# Designing a minibinder against a STAS/SEC14 domain protein

The target is a STAS/SEC14 domain-containing protein from Oceanicoccus sagamiensis, and the sequence used here may represent a single domain of it.

Target sequence: MLKLKPPKLVVLMSIKSVWESKHQLYNLYLGKVGVDDLIEATLHFSGSAKADDLHTIICDWTLADIADMTVADLDRLVAHVGAWAKTSPDVKQAVVMPGDESRQGLASMYGFLSDNLPWQVEVFASLEEARAWLDA

The starting design is a 70-residue minibinder: MRVTREKVSLEELKEKLKELGLLEAVEEASEWDEDTSQYVKIKNENGDEIRAIIFPLDGGFILIIEEPVN

Here is the predicted structure of the unmutated complex.
């Protein structure tokens, strides 16, 4: 009856997260994801003690609906990611965004907007390619 | 490598974990609450690496399996 333990990760209705190791965070985005949810997750992880050991992040958008996401939303997100990157600078972020040209264009815009940050940000059409990049 | 993403019940989760040889995870799965995310990495019978990522969702789970392509 009583659940064994509360989750240690932020569980937002549209974002599921798990630490695959001391150094690697995997995020899955589900359904319609708003920028405020992304910012909340960013603040949660950047404030976590585990952020000190973070080196790789996988952001898997395969199951996400991003139809309402705008460039202005991405600007807001990048401001918070930038603050996080100042305290956790040695990070590779793999963005998995399969789909049509519109979806890939938005992911590429995120990569462009984050170009001045210390993180290495790359966009992939599949989790397989992201894993290969992170293992290289 | 092939990646599948499925929504499964607890019983379906146990069956899939058993099929993958994740026997400790099968025993532990009954104790996982709906707020607990899991990551499991093991080697299959051929020595190839398999990953299972498990998230609770709507009374069941999302099961993500990454396994080698034959």
């Amino acid at each position: 009856m009583l659940k064994l333990k509360p989750p240690k990760l932020v569980v937002l209705m549209s974002i599921k997260s798990v630490w695959e190791s001391k150094h690697q965070l995997y995020n899955l985005y589900l359904g319609k994801v708003g920028v405020d949810d992304l910012i909340e997750a960013t603040l949660h992880f950047s404030g976590s003690a585990k952020a000190d050991d973070l080196h790789t992040i996988i952001c898997d958008w395969t199951l996400a609906d991003i139809a309402d996401m705008t460039v202005a939303d991405l600007d807001r997100l990048v401001a918070h990611v930038g603050a996080w990157a100042k305290t956790s600078p040695d990070v590779k972020q793999a963005v998995v965004m399969p789909g049509d040209e519109s979806r890939q264009g938005l992911a590429s815009m995120y990569g462009f907007l984050s170009d001045n940050l210390p993180w290495q940000v790359e966009v992939f059409a599949s989790l397989e390619e992201a894993r290969a990049w992170l293992d290289a | 490598m092939r990646v599948t993403r499925e929504k499964v019940s607890l019983e379906e989760l146990k069956e899939k974990l058993k099929e993958l040889g994740l026997l400790e995870a099968v025993e532990e799965a009954s104790e996982w609450d709906e707020d607990t995310s899991q990551y499991v990495k093991i080697k299959n019978e051929n020595g190839d690496e398999i990953r299972a990522i498990i998230f609770p969702l709507d009374g069941g789970f999302i099961l993500i399996i990454e396994e080698p392509v034959n």

The site on the target comprises a strand surface (Lys16, Ser17, Val18, Glu20, Tyr26, Leu28, Leu30 and Asp60), a loop (Thr62 and Leu63) and a helical patch (Leu127, Glu128, Arg131 and Asp135). The binder meets it mainly through four strands.

All structures and binding effects described here are computed rather than measured, and they may be mistaken. Each variant adds one substitution to the working design, the best design up to that point, and is compared with it.

## The binder's second helix and its first and third strands

The first substitution, E31K, is predicted to improve binding over the starting design. Binder position 31 lies in the second helix, where neither glutamate nor lysine keeps a lasting contact with the target. The charge reversal is accompanied by a change in how the binder sits, but no contact of the residue itself explains the gain. Lys31 enters the working design.

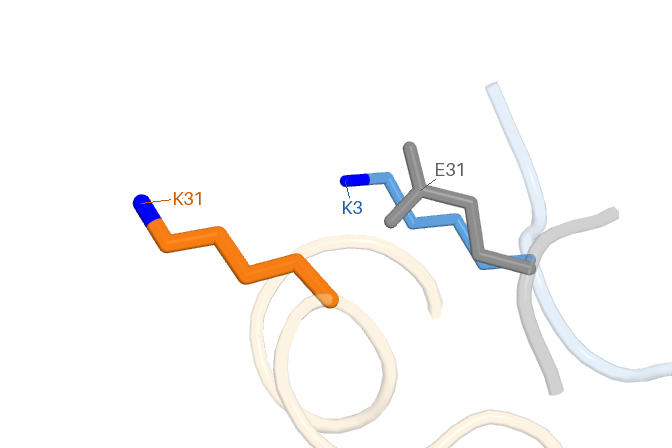
E31K near target Lys3, with the old binder laid onto the new pose; in the close-ups the old side chain is gray, the new one orange and target residues blue. Only one of the repeated predictions is pictured each time, with dashes for its possible hydrogen bonds; the text goes by what most predictions agree on, which may be fewer bonds.

With R5Y applied, modeled binding to the target is enhanced. In the binder's first strand, Arg5 forms a salt bridge with target Asp60, hydrogen-bonds to Thr62 and rests against Thr62 and Leu63. Tyr5 gives up the salt bridge but hydrogen-bonds to both Asp60 and Thr62 and lies against all three residues. A rigid ring bearing a hydroxyl plausibly serves this partly polar, partly nonpolar surface better than a flexible charged chain. Tyr5 is carried forward alongside Lys31.

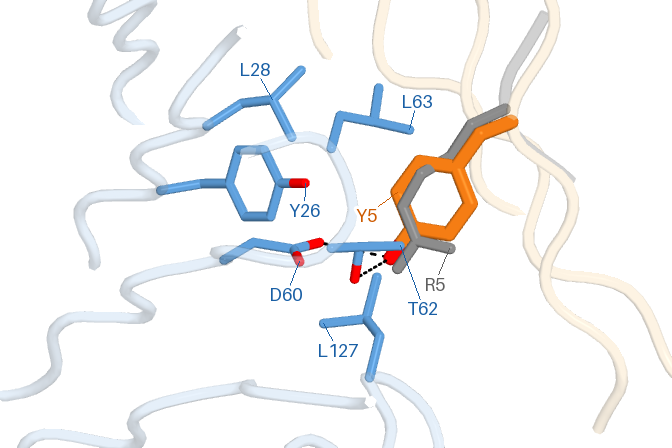
R5Y among target Tyr26, Leu28, Asp60, Thr62, Leu63 and Leu127.

With F55Y, the binder is expected to bind the target far less avidly. Phe55, in the binder's third strand, is set among target Lys16, Ser17, Val18, Tyr26 and Leu28. The tyrosine variant cannot be placed on the target with confidence, so its contacts are unknown. One reasonable inference is that this close-fitting site has no room or no partner for an added hydroxyl. Phe55 stays.

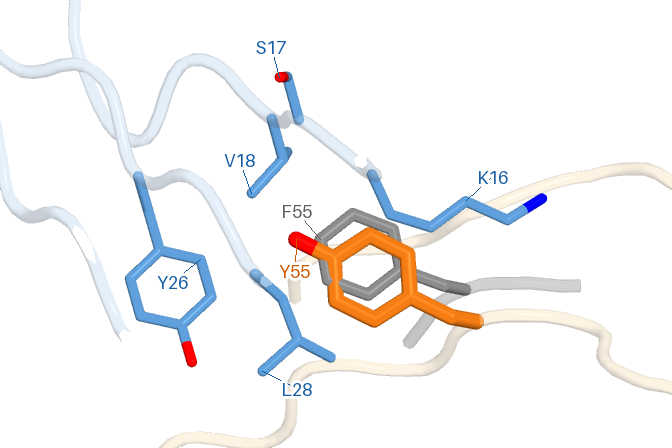
F55Y with target Lys16, Ser17, Val18, Tyr26 and Leu28.

The Y5M variant has a predicted affinity far below that of the working design. Methionine still touches target Thr62 and Leu63, but both hydrogen bonds and the contact with Asp60 disappear. The binder also moves, and its Ile64 parts from target Leu28. A flexible nonpolar chain seems to replace neither the polar bonds nor the bracing of the ring, and Tyr5 is kept.

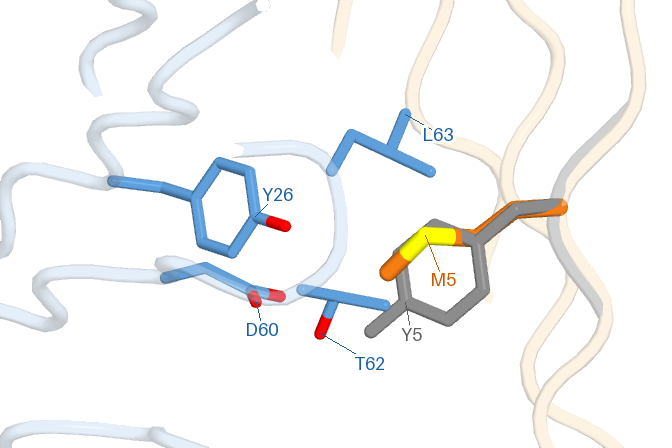
Y5M near target Tyr26, Asp60, Thr62 and Leu63, with the old binder superposed on the new pose.

## The target's helical patch and neighboring loop

Here R51Y sharply lowers predicted binding. In the working design, Arg51 of the binder's third strand lies against target Arg131, despite their like charges, and forms a salt bridge with Asp135. Tyrosine removes the charge opposition but makes no persistent contact of its own. The lost contacts may be only part of the cost, since a bulky ring could also be hard to accommodate here. The substitution is dropped.

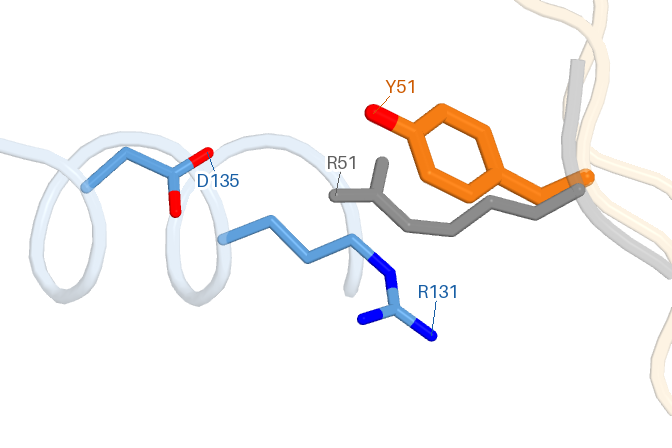
R51Y beside target Arg131 and Asp135.

The modeled complex suggests that E66M loosens binding relative to the working design. Glu66, in the binder's fourth strand, touches target Leu127 and forms a salt bridge with Arg131. Methionine reaches Arg131 but cannot pair with its charge, and it leaves Leu127. Binder Arg51 also loses its contact with Arg131. The carboxylate probably helps by offsetting the positive charge of the two neighboring arginines, and Glu66 is retained.

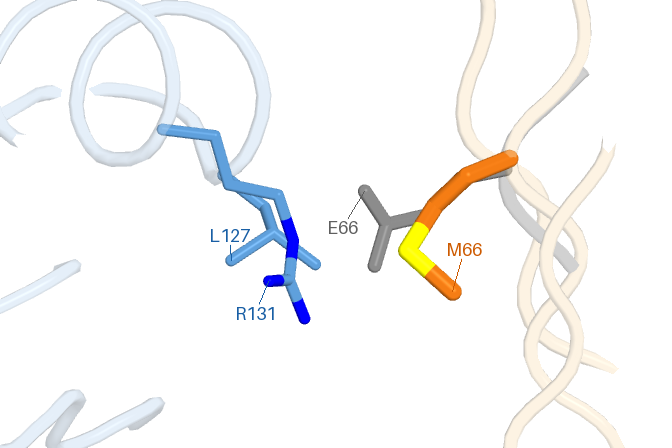
E66M beside target Leu127 and Arg131.

For Y5I, the prediction is much weaker binding than in the working design. Isoleucine touches only target Thr62 and makes no hydrogen bonds, and binder Ile64 again separates from target Leu28. As with methionine, losing the ring affects a contact on another strand, which suggests that Tyr5 helps seat the sheet as a whole. The tyrosine remains.

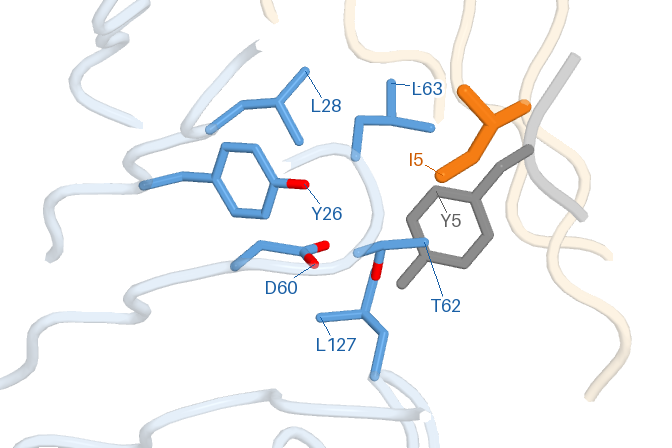
Y5I among target Tyr26, Leu28, Asp60, Thr62, Leu63 and Leu127.

With E66R applied, binding is predicted to be greatly reduced. Arginine abandons the glutamate's partners, target Leu127 and Arg131, and forms a salt bridge with Glu128 instead. Meanwhile binder Met1 loses Glu128 and binder Val3 loses Leu127. The new ion pair apparently fails to repay these losses, and it comes with another positive charge in the region of Arg131. Glu66 is again kept.

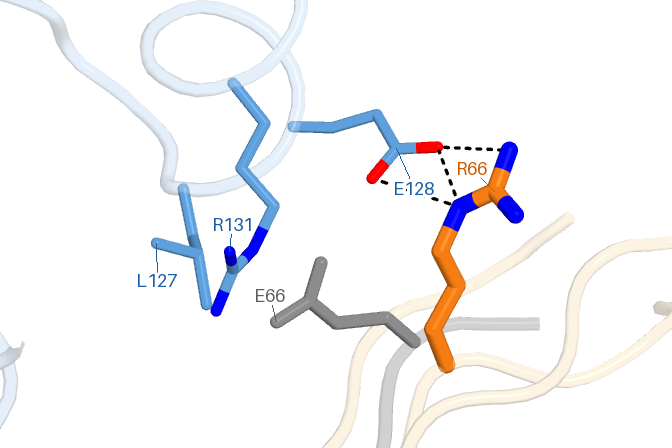
E66R with target Leu127, Glu128 and Arg131.

## A binder loop and the second and third strands

With G59S, the models indicate that the binder may well bind the target about as before. Position 59 lies in a binder loop, and neither residue maintains contact with the target. The loop appears to tolerate a small side chain without benefiting from it, so Gly59 stays.

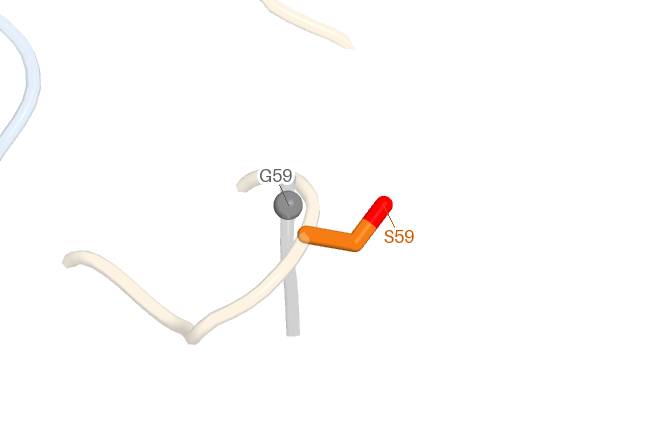
G59S, with no target residue close enough to be drawn.

The Y39R variant shows a large decrease in computed affinity. Tyr39, in the binder's second strand, covers target Val18 and Glu20. Arginine still touches Glu20 and hydrogen-bonds to its backbone, but it forms no salt bridge and releases Val18. Binder Leu57 gains a contact with target Leu30, while binder Arg51 and Glu66 lose their packing against Arg131 and Leu127, respectively. The ring's broad face seems more useful here than a charge complementary to Glu20, and Tyr39 is retained.

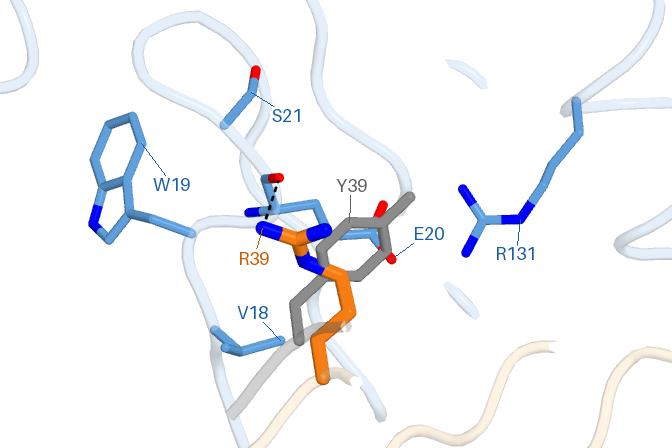
Y39R with target Val18, Trp19, Glu20, Ser21 and Arg131.

Here R51V keeps predicted binding roughly steady. Like tyrosine, valine makes no lasting target contact, giving up both Arg131 and the salt bridge with Asp135. Those contacts are therefore dispensable in the model, and their loss alone cannot explain the tyrosine result. Valine is compact, suits a strand and carries no charge to oppose Arg131, which may compensate. With no clear gain, Arg51 remains.

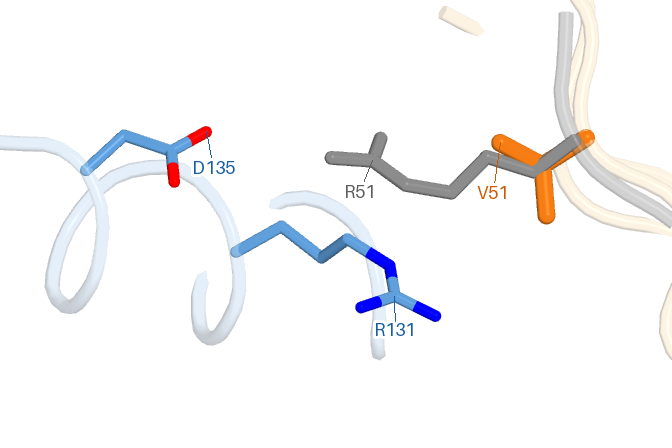
R51V beside target Arg131 and Asp135.

According to the modeled complex, R51K loosens binding to the target. Lysine keeps a positive charge near target Arg131 but neither lies against that residue nor pairs with Asp135. This seemingly conservative substitution appears to retain arginine's repulsion without the contacts that offset it, and it is not adopted.

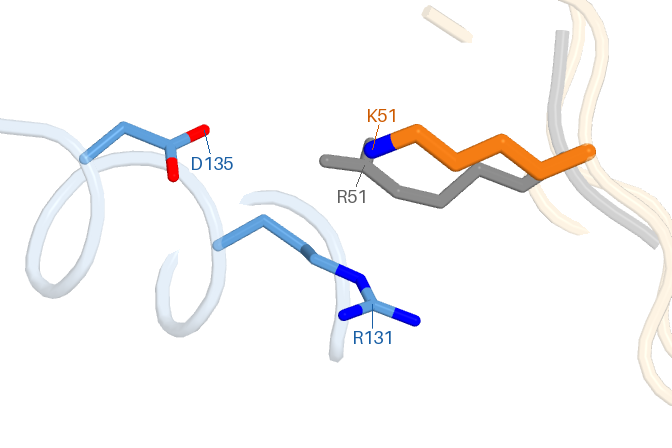
R51K beside target Arg131 and Asp135.

P56D leaves predicted binding essentially unchanged. Binder position 56, in the third strand, forms a backbone hydrogen bond with target Lys16 as either proline or aspartate, as is reasonable for a main-chain interaction. A new contact between binder Thr36 and target Lys5 brings no evident advantage, and Pro56 is kept.

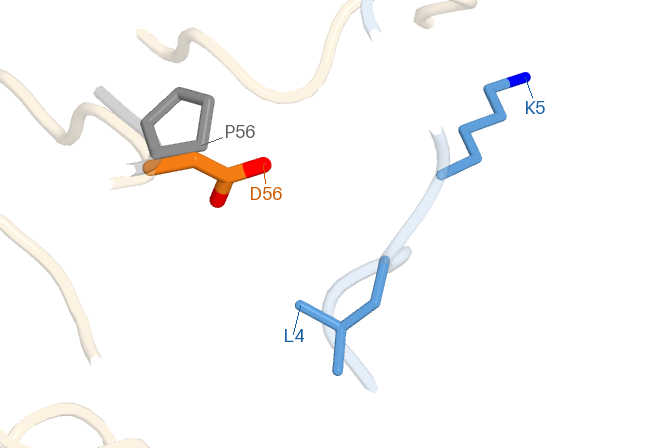
P56D near target Leu4 and Lys5.

With Q38E applied, modeled binding is presumably maintained, as the two designs come out about level. In the binder's second strand, glutamine and glutamate alike only graze target Val18. The added charge finds no partner at this marginal position, and Gln38 stays.

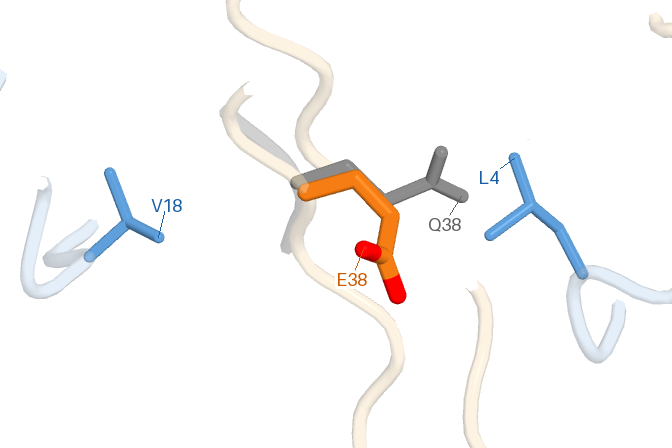
Q38E near target Leu4 and Val18.

## Binder positions 5, 51 and 25

With Y5F, the binder is predicted to bind the target less avidly. Phenylalanine preserves the contacts with target Thr62 and Leu63 but loses both hydrogen bonds and no longer touches Asp60. Because only the hydroxyl is removed, this variant isolates its contribution. The penalty is milder than for methionine or isoleucine, which suggests that the ring contributes as well. Tyr5 is retained.

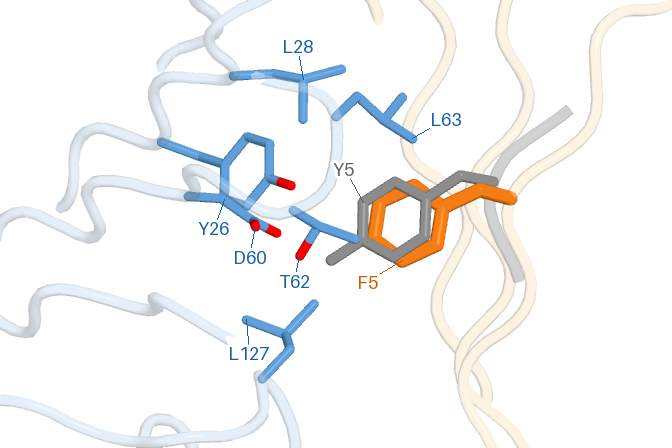
Y5F among target Tyr26, Leu28, Asp60, Thr62, Leu63 and Leu127.

The R51I variant approximately matches the working design in predicted affinity. Isoleucine rests against target Arg131 without opposing its charge, but it has no bond to Asp135. Together with valine, it suggests that a neutral, β-branched residue can stand in for arginine, whose attractive and repulsive interactions may nearly cancel. Arg51 stays in place.

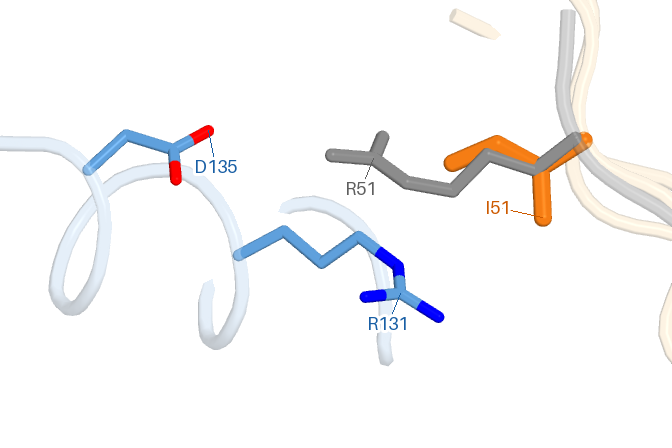
R51I beside target Arg131 and Asp135.

Here A25Y raises predicted binding. Position 25 lies in the binder's second helix, and neither alanine nor tyrosine holds a contact with the target. The new interactions arise in a binder loop: Glu34 gains a backbone hydrogen bond and a salt bridge with target Lys16, and Ser37 hydrogen-bonds to the backbone of target Ser17. The larger side chain may reposition this loop by altering packing within the binder, although that mechanism is an inference. Tyr25 is adopted.

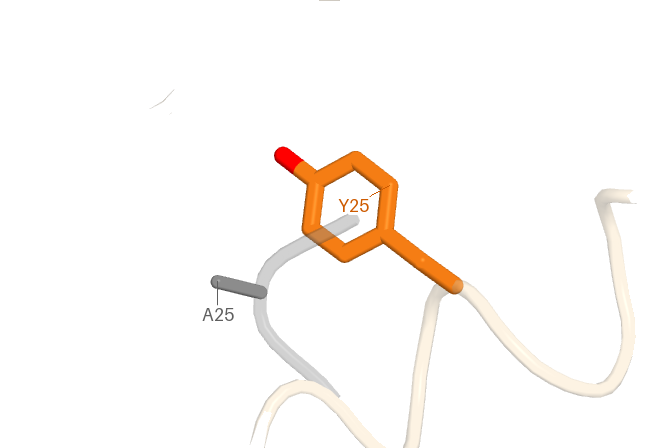
A25Y, with the old binder laid onto the new pose and no target residue near enough to be drawn.

## The assembled interface

The best design overall combines E31K, R5Y and A25Y. It is predicted to bind far better than the starting design, and its interface is modeled with confidence.

Final sequence: MRVTYEKVSLEELKEKLKELGLLEYVEEASKWDEDTSQYVKIKNENGDEIRAIIFPLDGGFILIIEEPVN

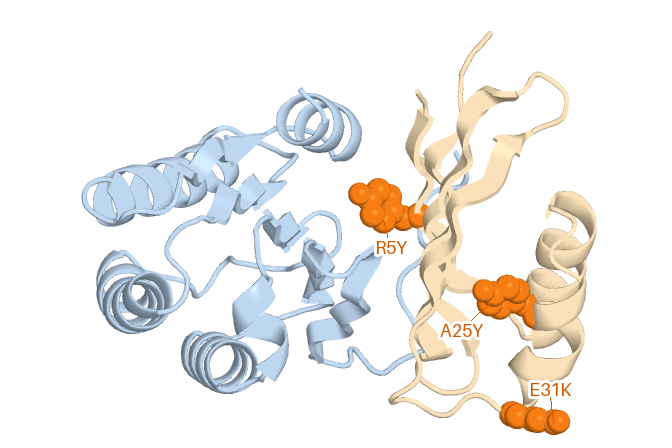
The whole final complex, with the target in pale blue, the binder in pale orange and the side chains that differ from the start as orange spheres.

Against this target, the predictions favor three aromatic binder residues with distinct roles. Phe55 sits among target Lys16, Ser17, Val18, Tyr26 and Leu28, and Tyr39 covers Val18 and Glu20. Tyr5 supplies both a ring and a hydroxyl to Asp60, Thr62 and Leu63. Binder Ile53, Leu57, Ile62 and Ile64 complete the nonpolar cover over target Tyr26, Leu28 and Leu30, although none is varied here.

At the target's helical patch, the predictions favor glutamate at binder position 66 to pair with Arg131, while binder Met1 and Val3 contact Glu128 and Leu127. Position 51 accepts arginine, valine or isoleucine. Binder Lys31 and Tyr25 appear to help indirectly, the latter through loop bonds to target Lys16 and Ser17, whereas the substitutions tried at positions 38, 56 and 59 matter little.

The changes that the predictions disfavor in the binder are a hydroxyl on the ring at 55, loss of the hydroxyl or ring at 5, arginine at 39, tyrosine or lysine at 51, and replacement of the acid at 66 with methionine or, especially, arginine.